# Swapping side chains on a minibinder for HosA

The target is HosA, a transcriptional regulator from Shimia; the sequence shown may be one domain of it. The site is mostly helical, with aromatic and aliphatic surfaces interspersed with polar residues.

Target sequence: MKRSPKIFYLMNRAYAALARAADRRTKAEAELSLAQHGVLFALSMNDGLTAGHLAKMLSMGKPSVSGMIDRMAERNLVRREKDATDGRMVRVFLQAQGAAVIARTNPVVKEMNAALLAPFSDEEQDVIGRFLKHLAENAEDVLAQTAKEESE

Starting binder, 72 residues: SSSLSPAQELAKLFYALFGPGSGKLFLFFLPILLANIDDPKERKKQFNEGIEVQEKAQKEWEEAQKKQKKKQ

In silico complex, binder last:
């Protein structure tokens, strides 16, 4: 019997690898960073988001997002407008070229997901999915239970 | 019921497993989940719900970091 997987260790490594791969693929496909892809996707769902709201979504500092938006605007992917009611607030709008880029990259994300699962049988993919769903739904409760057992 | 939507589950998963700063990768994979939803209003609703979970988790982590720095 093999030793049990070290879940936290493996997930941390998986994140680093996935982030690098996703960043390389968006740069190769569309000359976009992961963050820039995130901006376009967010705007495709909700146009006119503020730079501040985008910064929160991306877990980035507002100055960094503002500079990134400037560079994306130079490429005609987005445009900026000062808010009519609050001149300090900047809203960001998706342009046709940005919409075309996000439409092109969505199939790439599907391809990457399929490729990650391809080495595994249908049954194995089901187990992987069930494990990840279990973590998403129950990790907080499981960790809280271990704390209760320690204090009893 | 108070069960989480699929997008909320994904957001909690990414934060629980990958920690702070996972928002970029969450946004990269979220389109796969939303592609199965035909209704544009439901897609938008789940996008917003997932973002709210991600932003809340990130904010709580940032507040905890500020408390740690003050203690040191």

The binder's first helix lies against target Met11, Tyr15 and Ala136. Its second runs past target Leu34, Phe41 and Val109, and its third meets target Met45, Asn46 and Met57.

All structures and changes in binding here are computed rather than measured. Each variant is compared with the parent sequence, meaning the best design so far.

## K12W, I32M and K44Y

How does binding shift, if at all, with K12W, I32M and K44Y?

Prediction: It shifts sharply downward, and the parent sequence stays. In the parent, binder Lys12 grazes target Ala136, binder Ile32 rests on target Val109 and Asn113, and binder Lys44 meets target Asn46. The variant cannot be placed reliably, so no single swap can be blamed.

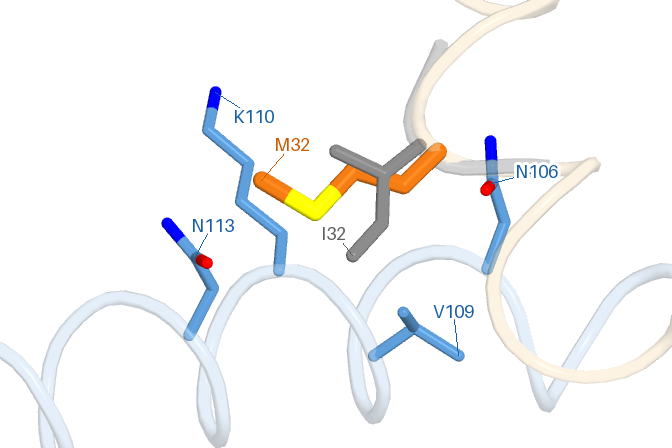
I32M near target Val109 and Asn113, with the old side chain gray, the new one orange and target residues blue. Only one of the repeated predictions is pictured each time, with dashes for its possible hydrogen bonds; only those that persist from model to model count as bonds in the text.

## I32V

I32V: keep or toss, binding-wise?

Prediction: Either; expected binding is essentially unaffected, and Ile32 stays. Valine reaches target Val109 and Asn113 from the second helix just as isoleucine does, suggesting that the extra methyl group contributes little.

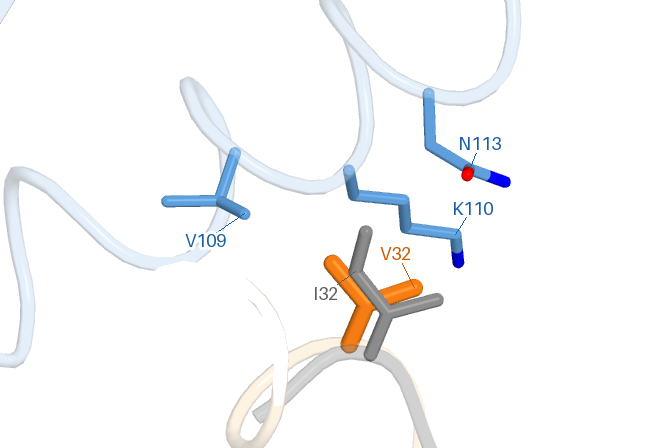
I32V beside target Val109, Lys110 and Asn113.

## F29Y and N48F

Would you keep the variant with F29Y and N48F, or drop it?

Prediction: Either way, modelled binding hardly shifts, so neither swap is retained. Binder Phe29 only brushes the target, whereas tyrosine packs against target Val109 and hydrogen-bonds to Asn113. Binder Phe48 trades asparagine's hydrogen bond to target Asn46 for packing against Asn46 and Leu49, while binder Lys44 picks up a bond to Asn46. Gains and losses may cancel.

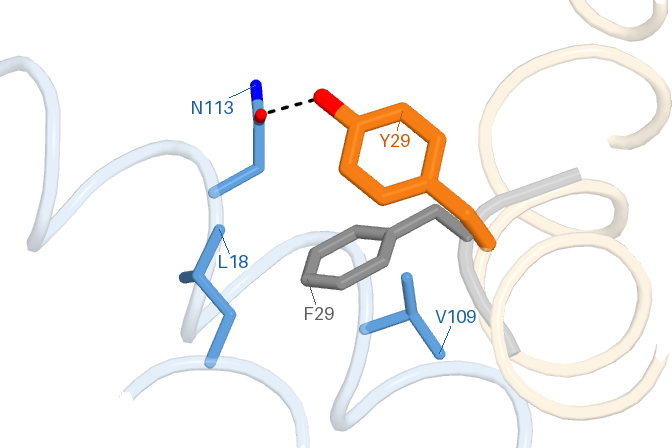
F29Y with target Leu18, Val109 and Asn113.

## K44Q

Does the binder bind the target better with K44Q?

Prediction: No, computed binding is about the same, and Lys44 stays. This third-helix lysine leans on target Asn46; glutamine hydrogen-bonds to that residue and to the target's Met45 backbone. Such bonds may merely replace bonds to water.

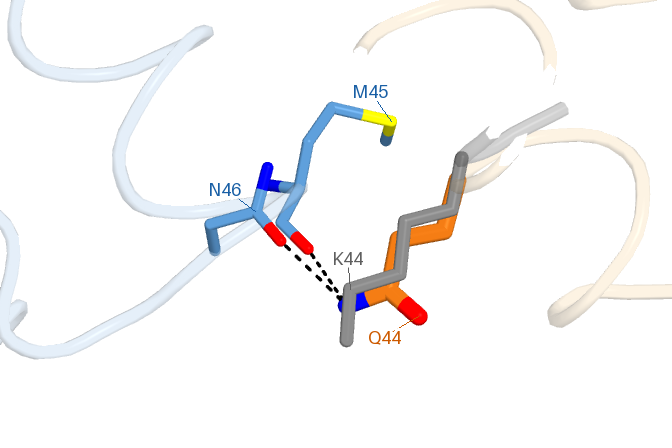
K44Q next to target Met45 and Asn46.

## K24I and L34R

How would you characterise the impact of K24I and L34R on the bound state?

Prediction: The modelled bound state is destabilised, and both swaps are dropped. In the parent's second helix, Lys24 lies along target Leu34, Ala35 and Leu58, while the binder's own Leu34 skims target Phe41 and Met45. Arginine may suit that nonpolar patch poorly, but without a dependable pose the cause stays open.

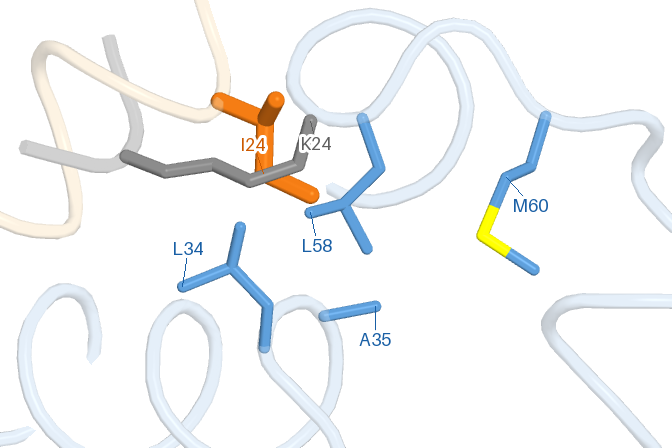
K24I among target Leu34, Ala35, Leu58 and Met60.

## K12L and L27Y

Do K12L and L27Y make this a weaker binder?

Prediction: Yes, it is expected to be far weaker, so the parent sequence stands. Binder Lys12 is peripheral, but binder Leu27 fits against target Gly38, Met57 and Leu58. Tyrosine could crowd that spot, although the swaps come together and the variant has no trustworthy pose.

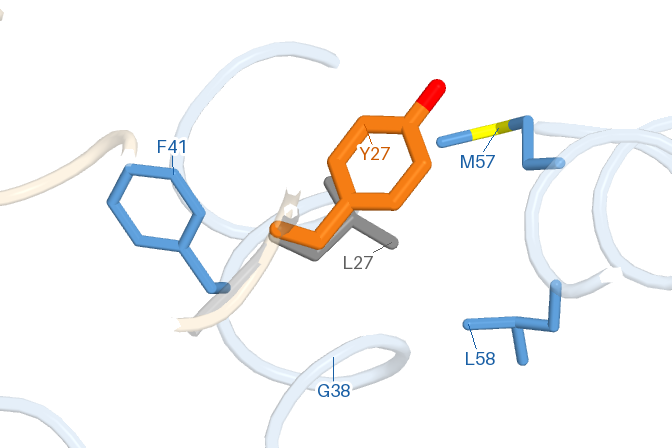
L27Y with target Gly38, Phe41, Met57 and Leu58.

## G23I

Can you tell how binding shifts, if at all, with G23I?

Prediction: Computed binding shifts upward, and this variant becomes the parent sequence. Gly23, early in the binder's second helix, scarcely reaches target Met57 and Ser59; isoleucine packs against target Leu58. That nonpolar contact plausibly outweighs losses elsewhere, including binder Leu27's contact with the same leucine and binder Glu55's hydrogen bond to target His53.

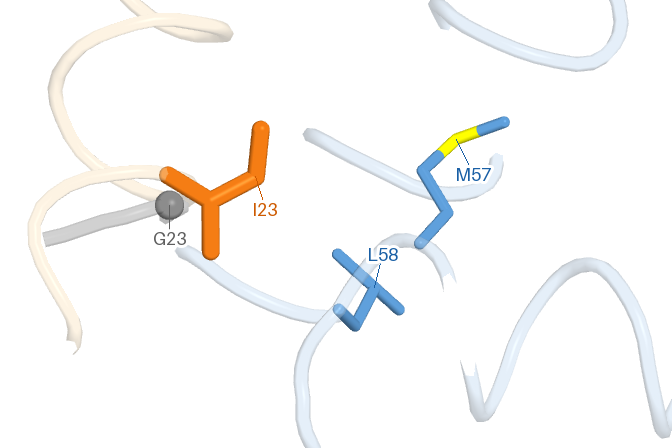
G23I beside target Met57 and Leu58.

## L13D and F28K

L13D with F28K: keep or toss?

Prediction: Toss; modelled binding worsens. Binder Leu13 covers target Leu132 and Ala136, whereas aspartate finds no steady partner. Binder Phe28 spans target Ala22, Thr26, Leu34, Val109 and Met112; lysine keeps only Leu34 of these and forms a salt bridge with target Asp23. The binder shifts, losing first-helix contacts with target Met11 and Tyr15. The charge pair apparently cannot repay the lost packing.

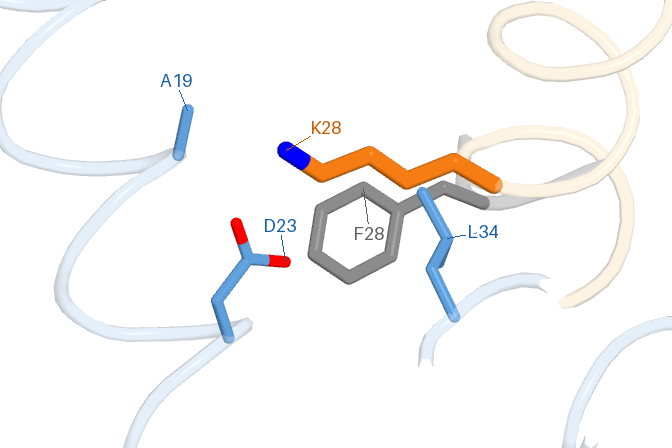
F28K near target Ala19, Asp23 and Leu34, with the old binder laid onto the new pose.

## K24R

Would you keep the K24R variant or drop it?

Prediction: Either way, expected binding holds about level, and Lys24 stays. In this parent the lysine touches target Ala35 and Met60. Arginine preserves the charge and those contacts and adds target Leu34, evidently too little to matter here.

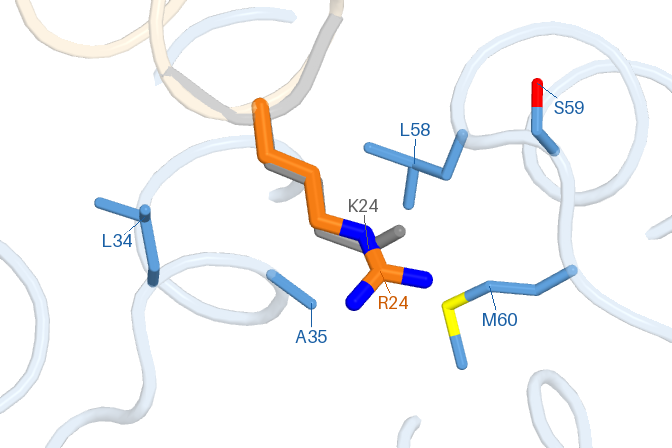
K24R among target Leu34, Ala35 and Met60.

## E9I, K24I and P31Q

Is binding better with E9I, K24I and P31Q?

Prediction: No, it is computed to be about the same, and none is carried forward. Binder Ile9 removes a negative charge near target Glu137 and touches Ala136. Binder Ile24 exchanges target Met60 for Leu34. Binder Gln31 keeps proline's contact with target Phe41 and adds hydrogen bonds to His37, Thr105 and Asn106. Meanwhile binder Phe28 loses target Thr26, so opposing effects may be hidden.

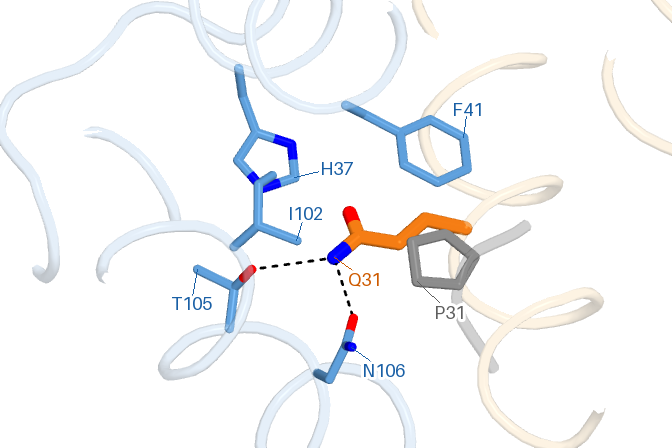
P31Q with target His37, Phe41, Thr105 and Asn106.

## L17K and F47W

What do L17K and F47W do to the bound state?

Prediction: It is greatly destabilised in the calculation, and the parent sequence stays. Binder Leu17 sits against target Met11 and Leu135, and binder Phe47 against target Phe41, Ala42, Met45 and Met57. Charge in the first patch or bulk in the second could be responsible; no reliable pose emerges to decide.

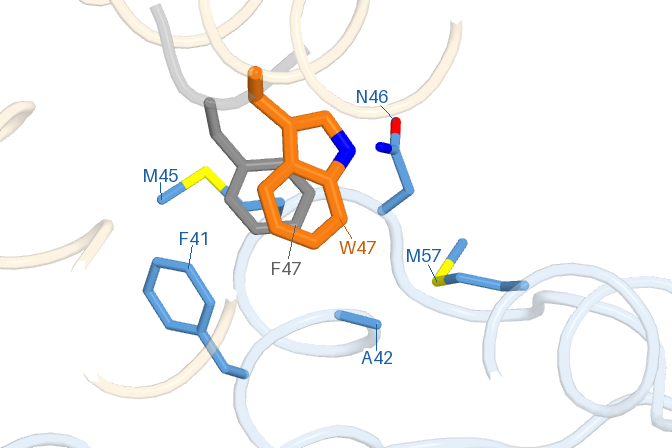
F47W among target Phe41, Ala42, Met45 and Met57.

## F18W

Might F18W make this a weaker binder?

Prediction: Not weaker, just about equivalent in modelled binding, so Phe18 stays. Both rings reach target Tyr15 from the first helix. The larger tryptophan also touches target Met11, without evident benefit.

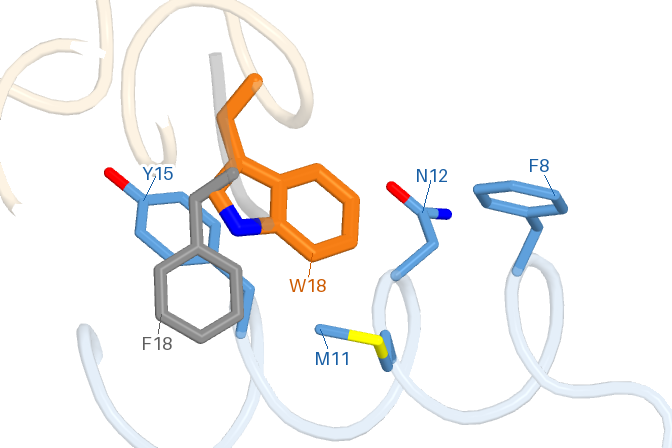
F18W beside target Met11 and Tyr15.

## F18W, P31H and E55F

Which way, if any, does binding shift with F18W, P31H and E55F?

Prediction: Expected binding shifts upward, and all three enter the parent sequence. Binder Trp18 again adds target Met11. Where binder Pro31 meets only target Phe41, histidine also hydrogen-bonds to target His37 and Asn106 and packs against Thr105 and Val109. Binder Phe55 replaces a barely engaged glutamate and lies against target His53, Lys56 and Met57.

Some contacts go, including binder Gly21's backbone bond to target Tyr15. Since F18W alone is neutral, the gain probably involves His31, Phe55 or both, but neither is isolated.

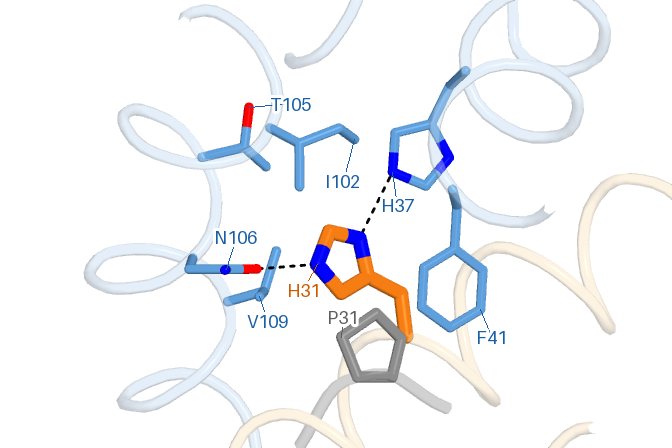
P31H among target His37, Phe41, Thr105, Asn106 and Val109.

## A16V, L25I and A35P

A16V, L25I and A35P: keep or toss, binding-wise?

Prediction: Toss; computed binding worsens greatly. Binder position 16 still only grazes target Ala139, and binder Ile25 keeps leucine's contacts with target Tyr15 and Ala19. Binder positions 35 and 36, however, both lose target Lys110. Proline lacks the backbone NH that helices use and may distort this stretch, though the contacts alone hardly explain so large a fall.

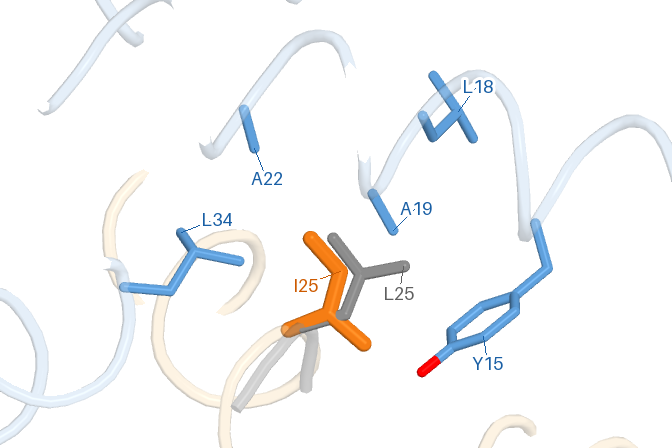
L25I near target Tyr15, Leu18 and Ala19.

## S22L, L30Y and F55H

Would you keep or drop the variant with S22L, L30Y and F55H?

Prediction: Drop it; binding is expected to suffer badly. In the parent, loop residue Ser22 touches target Tyr15, binder Leu30 meets target Phe41, and binder Phe55 covers target His53, Lys56 and Met57. Each swap alters size or polarity at a contact, but the variant's placement is too uncertain to single one out.

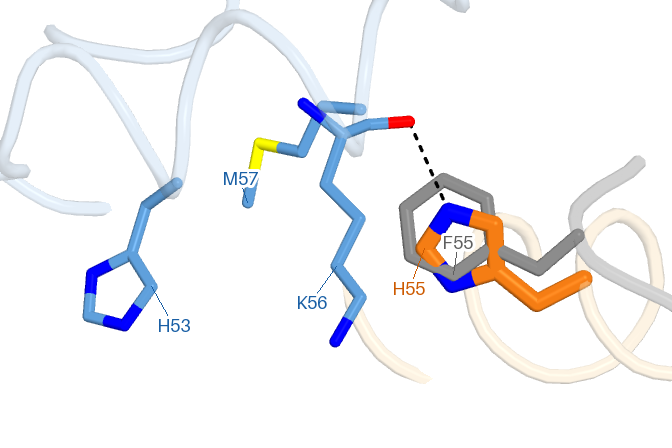
F55H beside target His53, Lys56 and Met57.

## F47L

Does the binder hold the target better with F47L?

Prediction: No, modelled binding is far worse, and Phe47 stays. Leucine retains target Phe41 and Met45 but misses Ala42 and Met57. Along the same helix, binder Asn48 loses its hydrogen bond to target Asn46, and binder Phe55 loses target His53. Being hydrophobic seems insufficient here; the ring's reach and shape probably help seat the third helix.

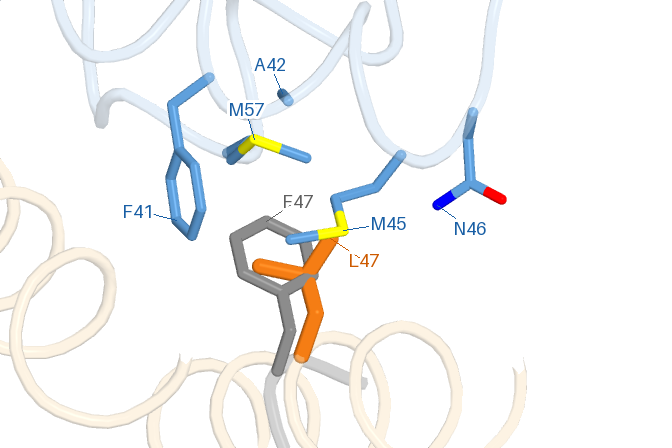
F47L with target Phe41, Ala42, Met45 and Met57.

## I23G and K24R

How would you describe the effect of I23G and K24R on the bound state?

Prediction: The computed bound state is stabilised, and both swaps join the parent sequence. Binder Gly23 gives up packing against target Leu58 and makes a backbone hydrogen bond to Ser59. Binder Arg24 adds target Leu34 and Leu58 to lysine's Ala35 and Met60, and binder Leu27 regains target Leu58.

Earlier, isoleucine beats glycine and K24R alone is neutral, so context appears to matter. Perhaps isoleucine becomes dispensable once its neighbours cover target Leu58.

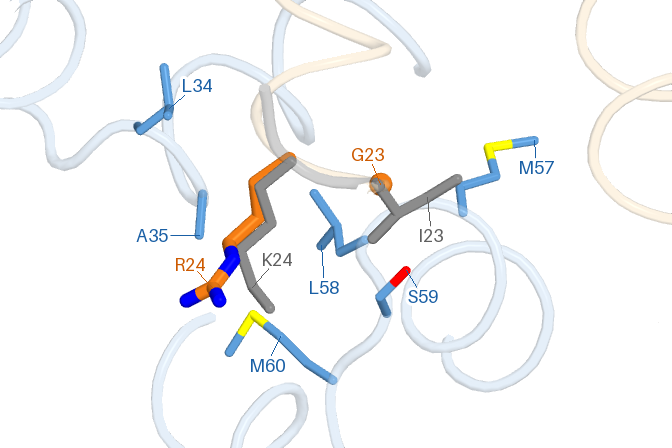
K24R and I23G near target Leu34, Ala35, Leu58, Ser59 and Met60.

## E9K

Could you say whether E9K weakens binding?

Prediction: Expected binding is no weaker, just about equivalent, and Glu9 stays. This first-helix glutamate lies near target Glu137, while lysine lies near target Lys133. Reversing the charge seems to trade one repulsion for another.

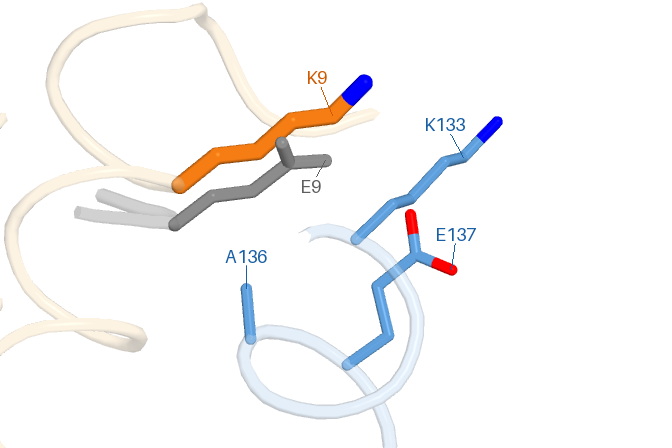
E9K with target Lys133, Ala136 and Glu137.

## E9L

How, if at all, does binding shift with E9L?

Prediction: Modelled binding shifts upward, and the swap is kept. Leucine removes the like-charge pairing with target Glu137 and packs against both Lys133 and Glu137, although binder Trp18 loses target Met11. An uncharged side chain can presumably use their hydrocarbon stems while repelling neither. The similar E9I brings no net gain earlier, but its companion swaps may mask one.

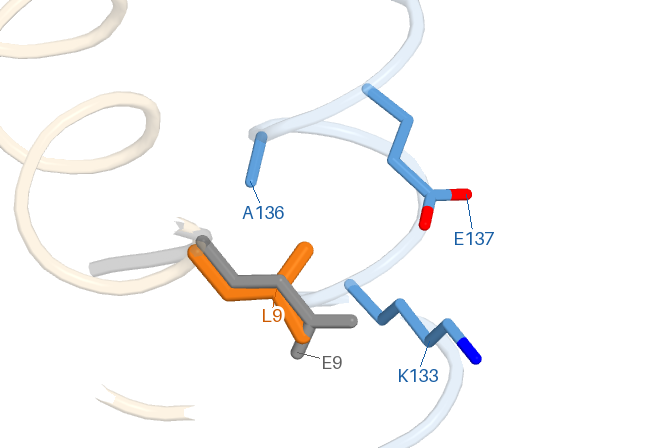
E9L beside target Lys133, Ala136 and Glu137.

## The best design: E9L, F18W, K24R, P31H and E55F

With these swaps, the binder is predicted to bind far better than the starting design, and its interface is modelled with confidence.

Final sequence: SSSLSPAQLLAKLFYALWGPGSGRLFLFFLHILLANIDDPKERKKQFNEGIEVQFKAQKEWEEAQKKQKKKQ

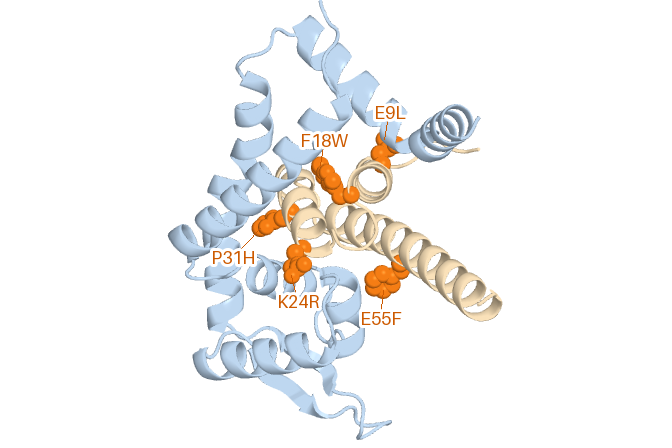
The whole final complex, with the target pale blue, the binder pale orange and side chains that differ from the start as orange spheres.

## What HosA wants from a binder

The predictions favor a broad hydrophobic face across all three binder helices. The clearest requirement is binder Phe47, against target Phe41, Ala42, Met45 and Met57. Binder Leu13, Leu17, Leu27, Phe28 and Leu30 also look worth preserving, although they are changed only in combinations. Binder position 32 accepts isoleucine or valine.

Around that face, they favor leucine at binder position 9, beside the opposite charges of target Lys133 and Glu137. Binder His31, bonding to target His37 and Asn106, and binder Phe55, against target Lys56 and Met57, are favored as part of a group with Trp18, which does little alone. In that background, Gly23 with Arg24 suits the target's Leu58 to Met60 stretch.

The predictions argue against shrinking Phe47 to leucine and, less directly, against charges on the nonpolar patches, larger rings at binder positions 27, 30 and 47, and proline at 35. Extra hydrogen bonds around target Asn46 bring no predicted gain by themselves.